# Nanobody design against an Actinomycetes histidine kinase

Target, a histidine kinase from Actinomycetes (possibly a single domain): MSYDLPRPAGRLLLTPEDKEAPARVRRLRRLGLGEHPEPALDAFADHLARHTGAPYAMVNFIDEHRQFFAGLRVPDVRPLTTTEEAKPEIGRCMERDHGFCPHVVVRRKALVLEDVRDYPRFAGNPVVDEFGIRSYLGAPLLDTTGMVLGTVCVADIEPRAWGKAGLEAIKSTAADLVARLERRETDWFPL

Starting nanobody, numbered sequentially along the chain: QVQLVESGGGLVQAGGSLTLSCVASGRTFFLYAMGWFRQAPGKEREFVAAIAPSDGRTNYADSVKGRFTISRDDAKNTVYLQMNSLKPEETAVYYCAARLSGELSTRPGEYDYWGQGTQVTVSS

Predicted complex (target, then binder):
């Protein structure tokens, strides 16, 4: 019976199935990626956010069950209430059915969302309601074996006119980052 | 792949000045820390100066502090080294290098891409 799977059919239509995830996890383990925050990848995310003017940037590795932001930049200002509890910021871990990076990984092409509310298939994504995300620019980390290791992306709570320049920048950024990450298999060195 | 091309080397008298330039290819210059290294005949390549992406923080070898200035122009994909009060012992091939990292490094082995070098000769 189709109900033995934990995934509703509607979520399969919104967040695509990722048949490559087991092979990607093995590849990431060989590269030593996706299990820990990395200060060098955090610094990389920070530079990307500053260059693009976006408040969020991530280097994201995705397994069968979750996303892990090994590089993460969030805005400095937290939307706090009368308690320091628990206004969630975007954390290091995210459910696989959240956000837009799982779409980038499966489609193997950059995704440019200048206003997510203009796209019915993305407008209902949980990150829109939970974090106020309105725009996204992401590219796959496509390695020399043809595998998408993860994504590099930026996001904003406002619509953004990323344009052709943004698309070219994120694709070039992804290519440079992959080249560096692949060298971890033969050498260890800090990014 | 990033390619780096240095220019501006030449012959100068002691006490004189030169400006070196290094133009980088591609659209990702803004992600790279940029460094200048030099190598005199029979010596190891040594650190001269580095400049970070984004915030423009700099680091200088002690021997050049106060006389050399590193700067960058991200719109032109170019890093510069202004060298003042040059000394004969600063005769060397000067190399531009790029590192995909947020932290500066003085170690040549941490740089990912290198230029071919430009000769600087400081006469007595």
């Amino acid at each position: 019976m189709s109900y033995d799977l934990p995934r509703p059919a509607g979520r399969l239509l919104l967040t695509p199935e990722d048949k490559e995830a087991p092979a990607r996890v093995r590849r990431l383990r060989r590269l030593g990626l996706g299990e820990h925050p990395e200060p060098a990848l955090d610094a990389f995310a920070d530079h990307l956010a500053r260059h693009t003017g976006a408040p969020y940037a991530m280097v994201n590795f995705i397994d069968e069950h979750r996303q892990f932001f090994a590089g993460l930049r969030v805005p400095d200002v937290r939307p706090l209430t009368t308690t320091e509890e628990a206004k969630p910021e975007i954390g290091r871990c995210m459910e696989r059915d959240h956000g837009f990076c799982p779409h980038v990984v499966v489609r193997r092409k950059a995704l440019v969302l200048e206003d997510v509310r203009d796209y019915p298939r993305f407008a209902g994504n949980p990150v829109v309601d939970e974090f106020g995300i309105r725009s996204y620019l992401g590219a796959p980390l496509l390695d020399t074996t043809g595998m998408v290791l993860g994504t590099v992306c930026v996001a904003d709570i406002e619509p953004r006119a990323w344009g052709k320049a943004g698309l070219e920048a994120i694709k070039s950024t992804a290519a440079d980052l992959v080249a560096r990450l692949e060298r971890r298999e033969t050498d260890w060195f800090p990014l | 792949q990033v390619q780096l091309v240095e220019s501006g080397g030449g012959l100068v008298q002691a006490g004189g000045s030169l400006t070196l330039s290094c133009v980088a290819s591609g659209r990702t210059f803004f992600l790279y820390a940029m460094g200048w290294f030099r190598q005199a005949p029979g010596k190891e390549r040594e650190f001269v100066a580095a400049i970070a992406p984004s915030d423009g923080r700099t680091n200088y070898a002690d021997s050049v502090k106060g006389r050399f200035t590193i700067s960058r122009d991200d719109a032109k994909n170019t890093v510069y080294l202004q060298m003042n009060s040059l000394k004969p012992e600063e005769t060397a091939v000067y190399y531009c290098a790029a590192r995909l990292s947020g932290e500066l490094s003085t170690r040549p082995g941490e740089y990912d891409y290198w230029g071919q070098g430009t000769q600087v000769t400081v006469s007595s």

All structures and binding effects described here were computed, and none was measured.

## CDR1 and the surface around the target's Phe44 and His47

The first variant swapped leucine 31 to methionine in CDR1, where the leucine had rested against the target's Phe44 and Thr173. The modelled interaction got stronger, and this variant became the parent. Met31 kept those contacts and added the target's His47 and Leu48, while the binder's Phe30 let go of Leu48. A longer, unbranched side chain probably fitted this largely nonpolar patch better.

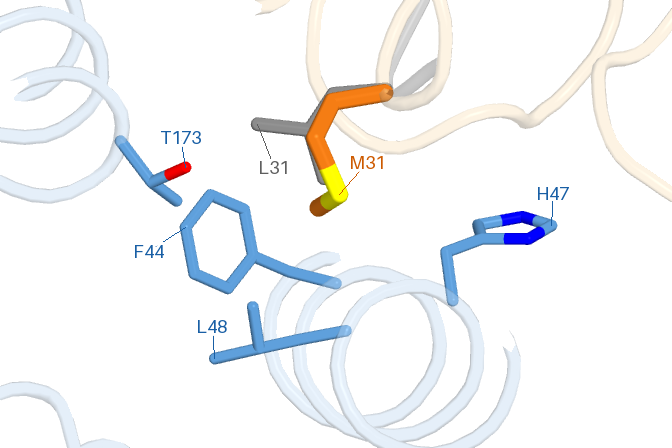
Leucine 31 to methionine beside the target's Phe44, His47, Leu48 and Thr173, with the old side chain gray, the new one orange and target residues blue. Dashes in these pictures mark polar contacts in a single prediction; the text follows the consensus of the predictions, so the two can differ.

The next variant combined phenylalanine 30 to glutamine with serine 54 to tyrosine in CDR2. The phenylalanine had packed against the target's His51, and the serine had hydrogen-bonded to its His47. Predicted affinity was far lower, so the parent was kept. No reliable bound structure emerged; losing the ring, crowding the serine's site, or both could have been responsible.

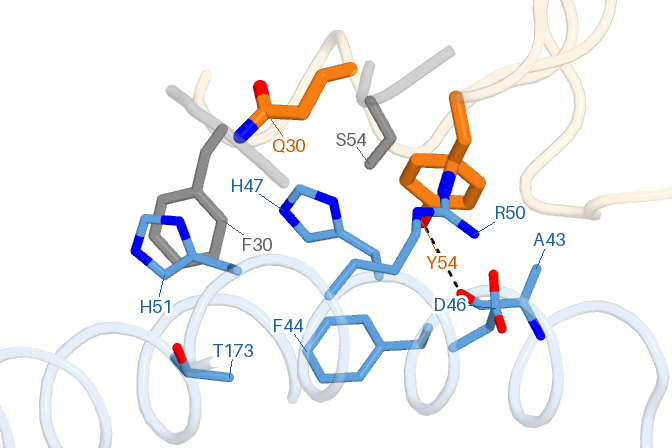
Serine 54 to tyrosine and phenylalanine 30 to glutamine near the target's His47, Arg50 and His51.

Methionine 31 to isoleucine was paired with serine 101 to tyrosine in CDR3. The methionine had touched the target's Phe44, His47, Leu48 and Thr173, and the serine its Ala40. Predicted affinity was about the same, and the parent stayed. Ile31 lost Thr173, Tyr101 added the target's Leu41, Phe44 and Arg180, and the binder's Phe30 regained Leu48. Gains and losses may have cancelled.

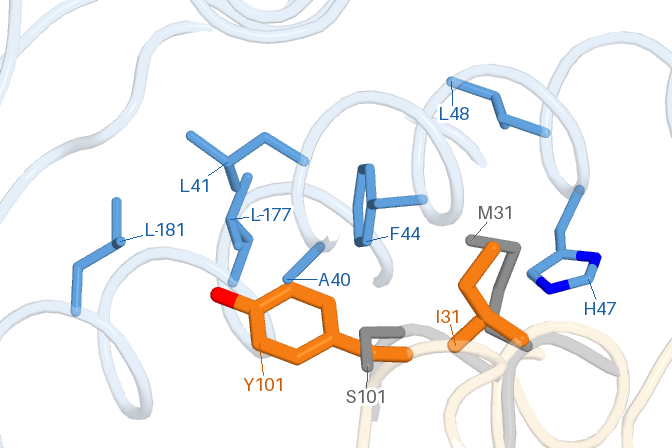
Serine 101 to tyrosine and methionine 31 to isoleucine among the target's Ala40, Leu41, Phe44, His47 and Leu48.

## Polar contacts on the target's helices

Tyrosine 32 to isoleucine came with aspartate 112 to asparagine. The tyrosine had packed against and hydrogen-bonded to the target's Asp176, while the aspartate had formed salt bridges with its Arg180 and Arg183. The modelled interaction got much weaker, and the pair was dropped. The binder could not be placed with confidence. Isoleucine has no hydroxyl and asparagine no charge, so either swap could have removed an anchor.

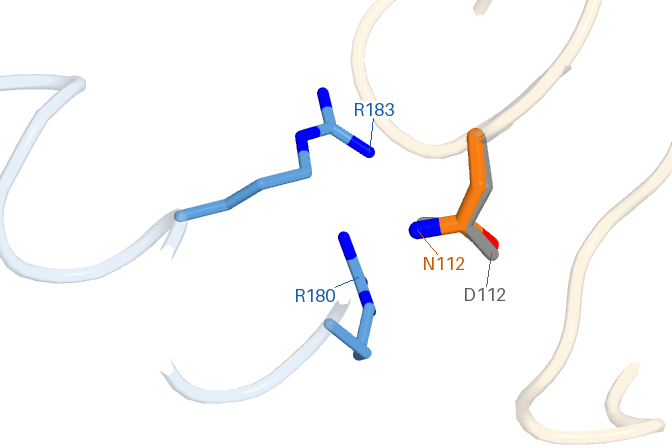
Aspartate 112 to asparagine, overlaid on the parent's pose beside the target's Arg180 and Arg183.

Another variant changed serine 54 to leucine and tyrosine 111 to phenylalanine. The serine had bonded to the target's His47, and the tyrosine had only grazed its Arg183. These swaps were expected to reduce affinity sharply and were discarded. The binding geometry became uncertain. Leucine's bulk and inability to hydrogen-bond offered a plausible cause, though it was not tested alone.

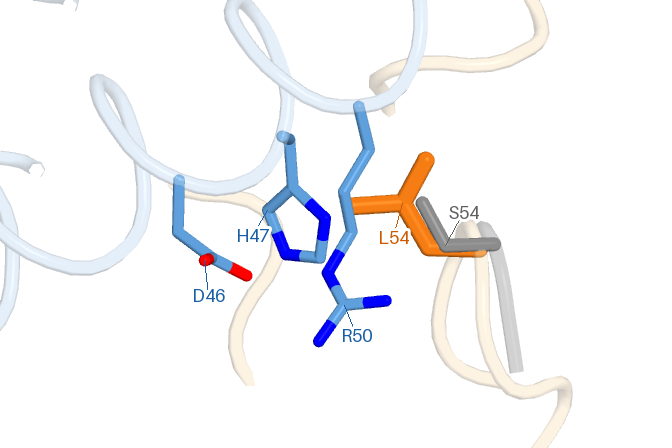
Serine 54 to leucine, overlaid on the parent's pose near the target's Asp46, His47 and Arg50.

Tyrosine 32 to serine was tried with glutamate 110 to leucine. The tyrosine had engaged the target's Asp176, whereas the glutamate had no lasting target contact. Predicted affinity was much lower, leaving the parent in place. No dependable complex was obtained. Serine keeps a hydroxyl but was probably too short to replace the tyrosine, although the other swap may have contributed.

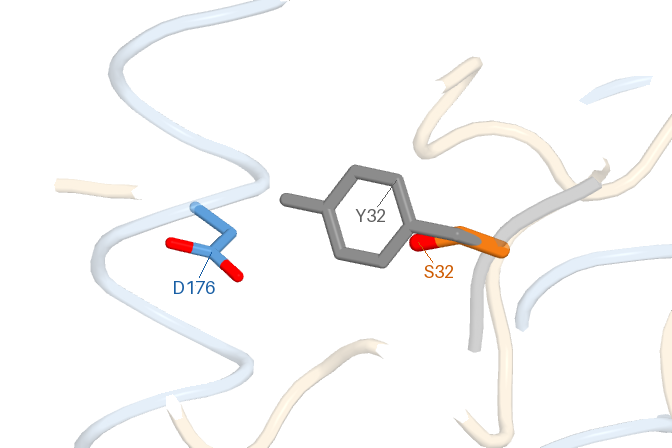
Tyrosine 32 to serine, overlaid on the parent's pose opposite the target's Asp176.

Arginine 99 to glutamate and glutamate 103 to aspartate both altered CDR3. The arginine had sat near the target's like-charged Arg180, and the glutamate had brushed its Pro39 and Ala43. The pair was expected to enhance affinity and gave the new parent. Glu99 touched Arg180 only lightly, and Asp103 made no persistent contact. The binder's Ser101 gained packing against the target's Ala43, as did its Asp112 against Arg183. Relief of charge repulsion was a likely reason, but the swaps were not separated.

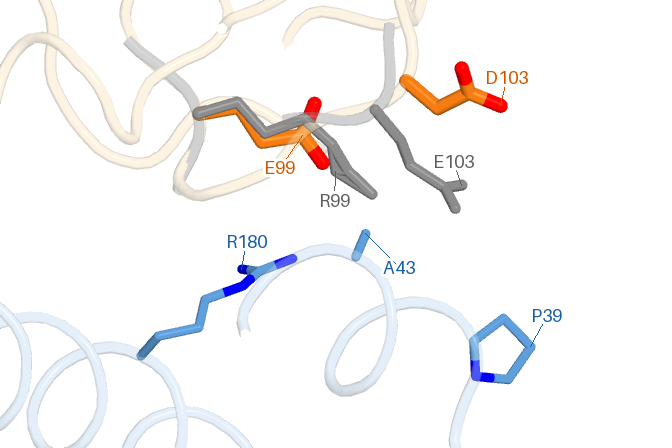
Arginine 99 to glutamate and glutamate 103 to aspartate with the target's Pro39, Ala43 and Arg180.

## Around the target's His47 and His51

Phenylalanine 30 to isoleucine, on its own, replaced a ring that lay against the target's His51 and Thr173. The modelled interaction got far weaker, and the swap was rejected. No convincing bound arrangement remained. Hydrophobicity alone evidently did not suffice; a short, branched side chain may have lacked the reach or shape to cover the histidine.

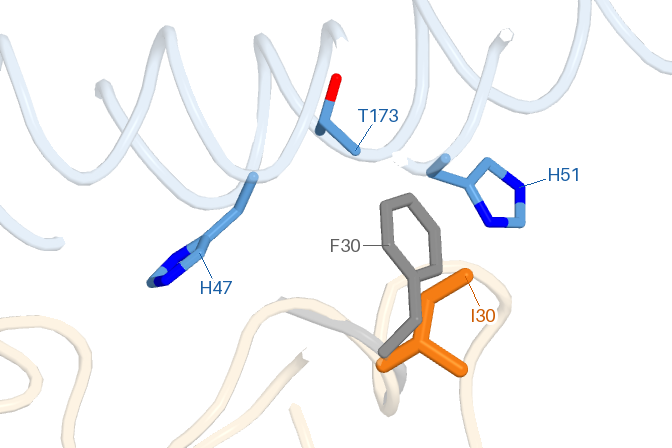
Phenylalanine 30 to isoleucine, overlaid on the parent's pose near the target's His47, His51 and Thr173.

Serine 54 to alanine and serine 101 to alanine were made together. Both serines had hydrogen-bonded to the target's His47, and Ser101 had also packed against its Ala43 and Phe44. Predicted affinity was essentially unchanged, and the parent was retained. Ala54 just skimmed the target's His47 and Arg50, while Ala101 preserved the packing. Neither hydrogen bond seemed essential, so the earlier swaps at 54 may have suffered more from bulk.

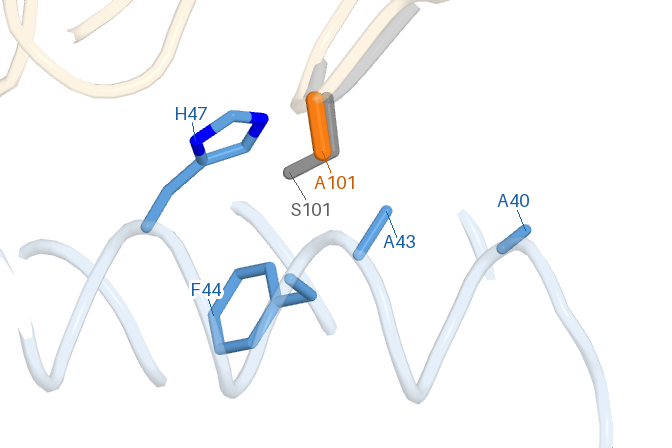
Serine 101 to alanine near the target's Ala40, Ala43, Phe44 and His47.

Phenylalanine 30 to tyrosine accompanied proline 53 to glutamate. The phenylalanine had contacted the target's His51 and Thr173, and the proline its His47. A large reduction in affinity was expected, and neither swap was kept. The predicted placement was unreliable. The added hydroxyl might have fitted poorly, or replacing the rigid proline with a charged residue might have unsettled CDR2.

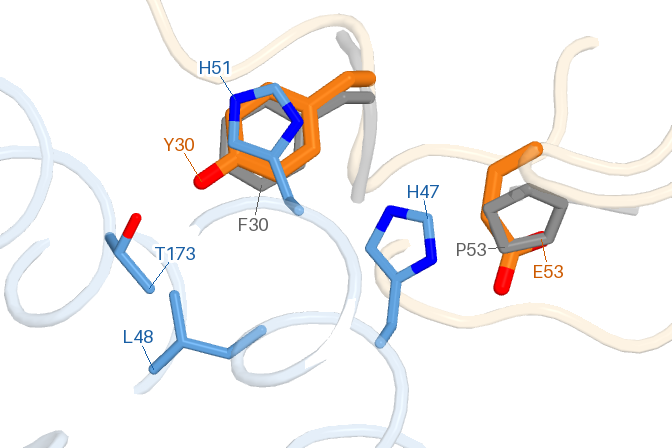
Phenylalanine 30 to tyrosine and proline 53 to glutamate near the target's His47, Leu48, His51 and Thr173.

## The target's Phe44 and Asp176 and their neighbours

Leucine 100 to phenylalanine was combined with serine 101 to threonine. The leucine had nestled against the target's Phe44, Asp176 and Leu177; the serine had touched its Ala43 and Phe44 and bonded to His47. Predicted affinity was lower, so the parent stood. Phe100 added the target's Arg180, and Thr101 packed against Phe44 and His47 without the hydrogen bond. The binder's Tyr32 lost its hold on Asp176, and its Asp112 stopped packing against Arg183. The larger ring may have displaced these partners, though threonine could have shared the blame.

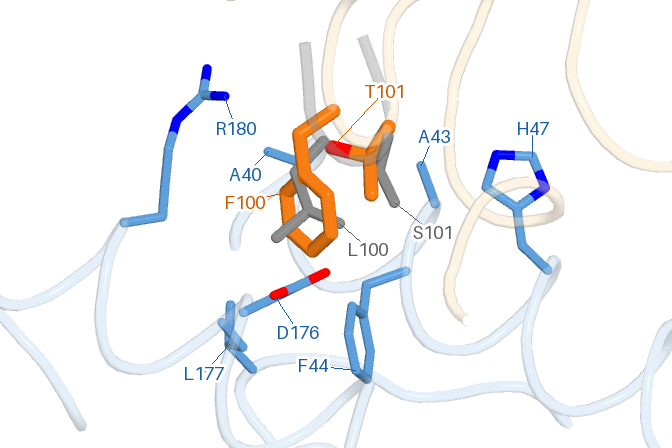
Leucine 100 to phenylalanine and serine 101 to threonine among the target's Phe44, His47, Asp176, Leu177 and Arg180.

Methionine 31 to aspartate was joined by serine 101 to tyrosine. In this parent, the methionine lay against the target's Phe44, His47 and Leu48, and the serine met its Ala43, Phe44 and His47. The modelled interaction got much weaker, and the variant was set aside without a trustworthy bound structure. Tyr101 had been tolerated in an earlier background, so burying aspartate's charge in a nonpolar patch was the likelier problem.

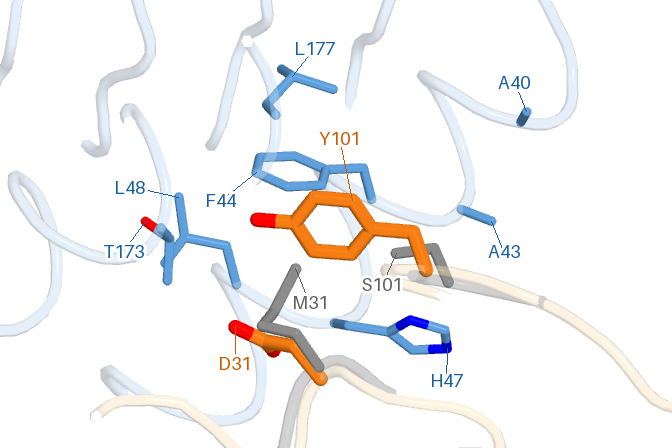
Serine 101 to tyrosine and methionine 31 to aspartate, overlaid on the parent's pose near the target's Ala43, Phe44, His47 and Leu48.

Tyrosine 32 to arginine, a single swap, replaced the side chain that packed against and bonded to the target's Asp176. It was expected to reduce affinity greatly and was not adopted. No well-defined binding mode was found. Arginine could in principle pair with aspartate, but the site seemed to need tyrosine's flat ring and positioned hydroxyl, which isoleucine and serine also lacked.

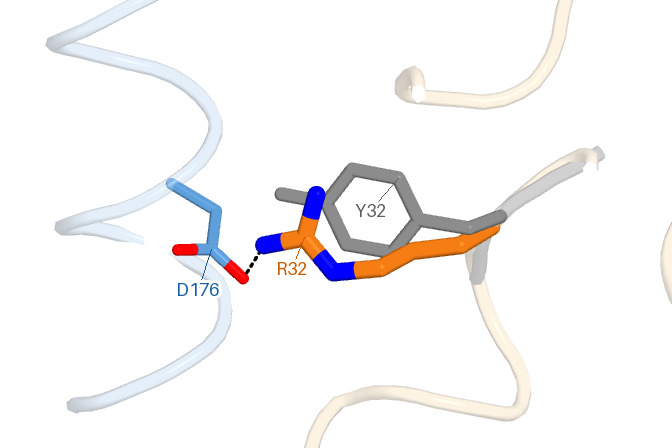
Tyrosine 32 to arginine opposite the target's Asp176.

## CDR3 between the target's helices

Alanine 52 to serine was tested with serine 101 to leucine. The alanine had no stable target contact, while the serine had packed against the target's Ala43 and Phe44 and bonded to its His47. Predicted affinity was higher, and this variant became the parent. Ser52 stayed off the target, but Leu101 reached its Ala40, Leu41, Phe44, Leu177 and Arg180. The binder's Thr28 and Phe30 lost packing against Thr173, as did its Asp112 against Arg183. Filling a hydrophobic pocket probably outweighed these losses, although a role for Ser52 was not excluded.

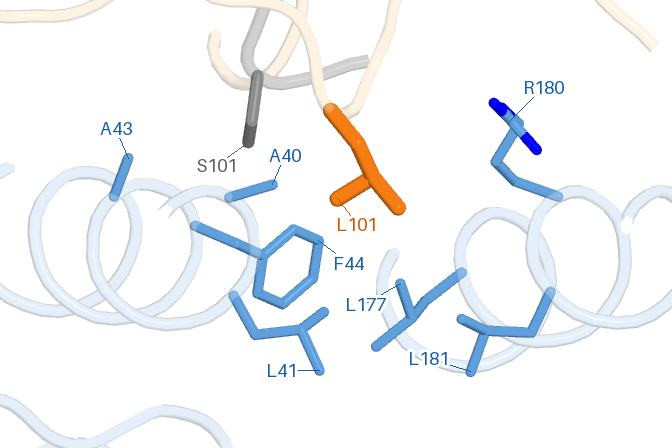
Serine 101 to leucine among the target's Ala40, Leu41, Phe44, Leu177 and Arg180.

Leucine 101 to threonine changed only the residue lodged among the target's Ala40, Leu41, Phe44, Leu177 and Arg180. The modelled interaction got weaker, so leucine was retained. Thr101 reached only Ala40. The binder's Thr28 and Phe30 recovered the target's Thr173, but its Pro53 lost a backbone hydrogen bond to His47. This supported a benefit from filling the pocket. Tyrosine had made similar contacts without a net gain, so shape or its accompanying swap presumably mattered too.

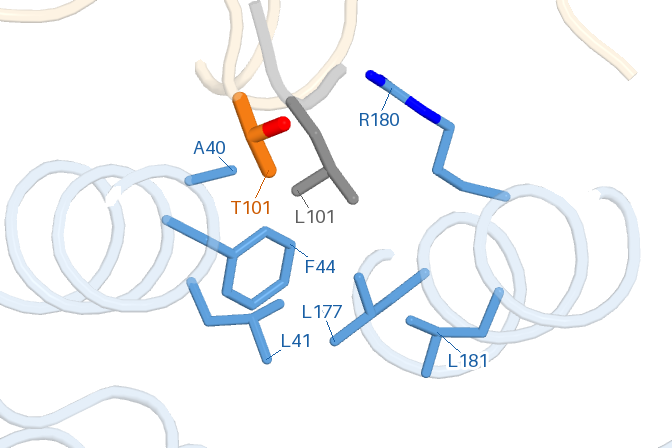
Leucine 101 to threonine among the target's Ala40, Leu41, Phe44, Leu177 and Arg180.

Aspartate 55 to asparagine came with leucine 101 to glutamine. The aspartate had made glancing contact with the target's His47, and the leucine had occupied the pocket beside its Leu41 and Phe44. Predicted affinity was far lower, and the parent remained. The complex could not be modelled confidently. A polar amide probably suited the pocket poorly, though the CDR2 swap could also have mattered.

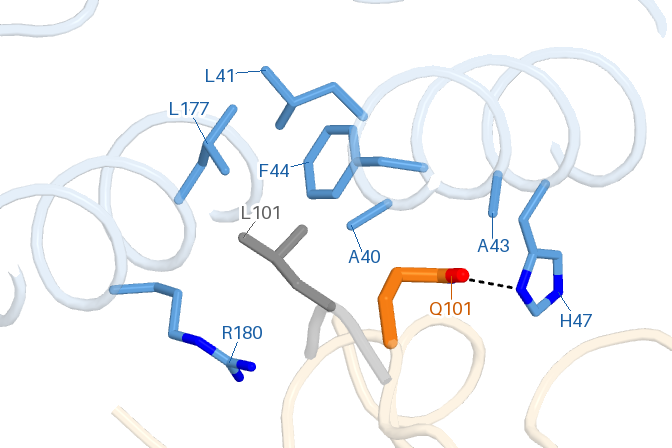
Leucine 101 to glutamine near the target's Ala40, Leu41, Phe44 and Leu177.

Serine 54 to aspartate was paired with leucine 100 to asparagine. The serine had bonded to the target's His47 and packed against His47 and Arg50; the leucine had contacted its Phe44, Asp176 and Leu177. The swaps were expected to reduce affinity severely and were left behind. No credible bound structure resulted. Asparagine likely gave up hydrophobic packing, while aspartate brought extra size and charge to 54, and their effects could not be disentangled.

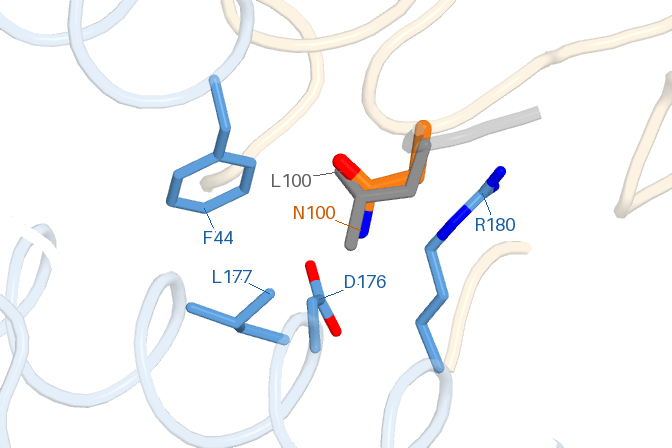
Leucine 100 to asparagine, near the target's Phe44, Asp176, Leu177 and Arg180.

## The rim at the target's His51 and Arg183

Phenylalanine 30 to methionine was combined with tyrosine 111 to glutamate. The ring had packed against the target's His51, while the tyrosine had no consistent contact in this parent. The modelled interaction got weaker, and the parent was kept. Met30 still met His51 and Glu111 grazed the target's Arg183, but the binder's Pro53 lost its backbone bond to His47. Methionine may have only partly replaced the ring; the contacts did not reveal which swap was responsible.

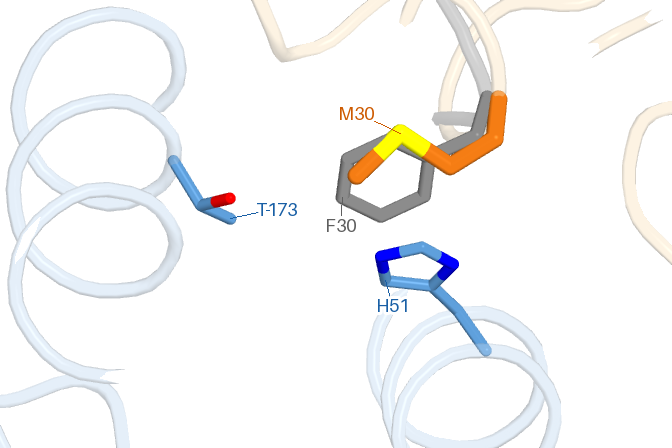
Phenylalanine 30 to methionine beside the target's His51 and Thr173.

## The whole interface

The best design carried Met31, Ser52, Glu99, Leu101 and Asp103. Its predicted affinity was far higher than that of the starting nanobody, and its interface was modelled with confidence.

Final sequence: QVQLVESGGGLVQAGGSLTLSCVASGRTFFMYAMGWFRQAPGKEREFVAAISPSDGRTNYADSVKGRFTISRDDAKNTVYLQMNSLKPEETAVYYCAAELLGDLSTRPGEYDYWGQGTQVTVSS

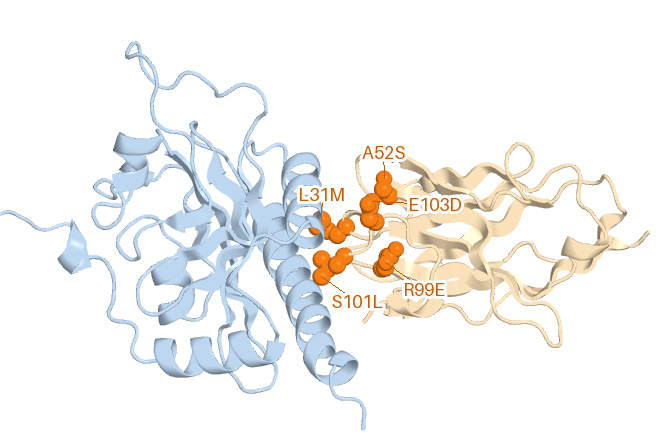
The final complex, with the target pale blue, the binder pale orange and side chains that differ from the start as orange spheres.

The predictions favored a hydrophobic core around the target's Phe44, with flexible methionine at binder position 31 and leucines at 100 and 101. Around it, they favored the binder's Phe30 against His51, and Pro53 and a small residue at 54 against His47. The favored designs also kept the binder's Thr28 and Tyr32 hydrogen-bonded to Asp176 and its Asp112 paired with Arg180 and Arg183, though Thr28 was never varied.

The predictions argued most directly against isoleucine at binder position 30, arginine at 32 and threonine at 101. Paired swaps suggested also avoiding any other replacement of Tyr32, positive charge at 99, bulk at 54 or 100, loss of the charge at 112, and charged or amide side chains in the hydrophobic core.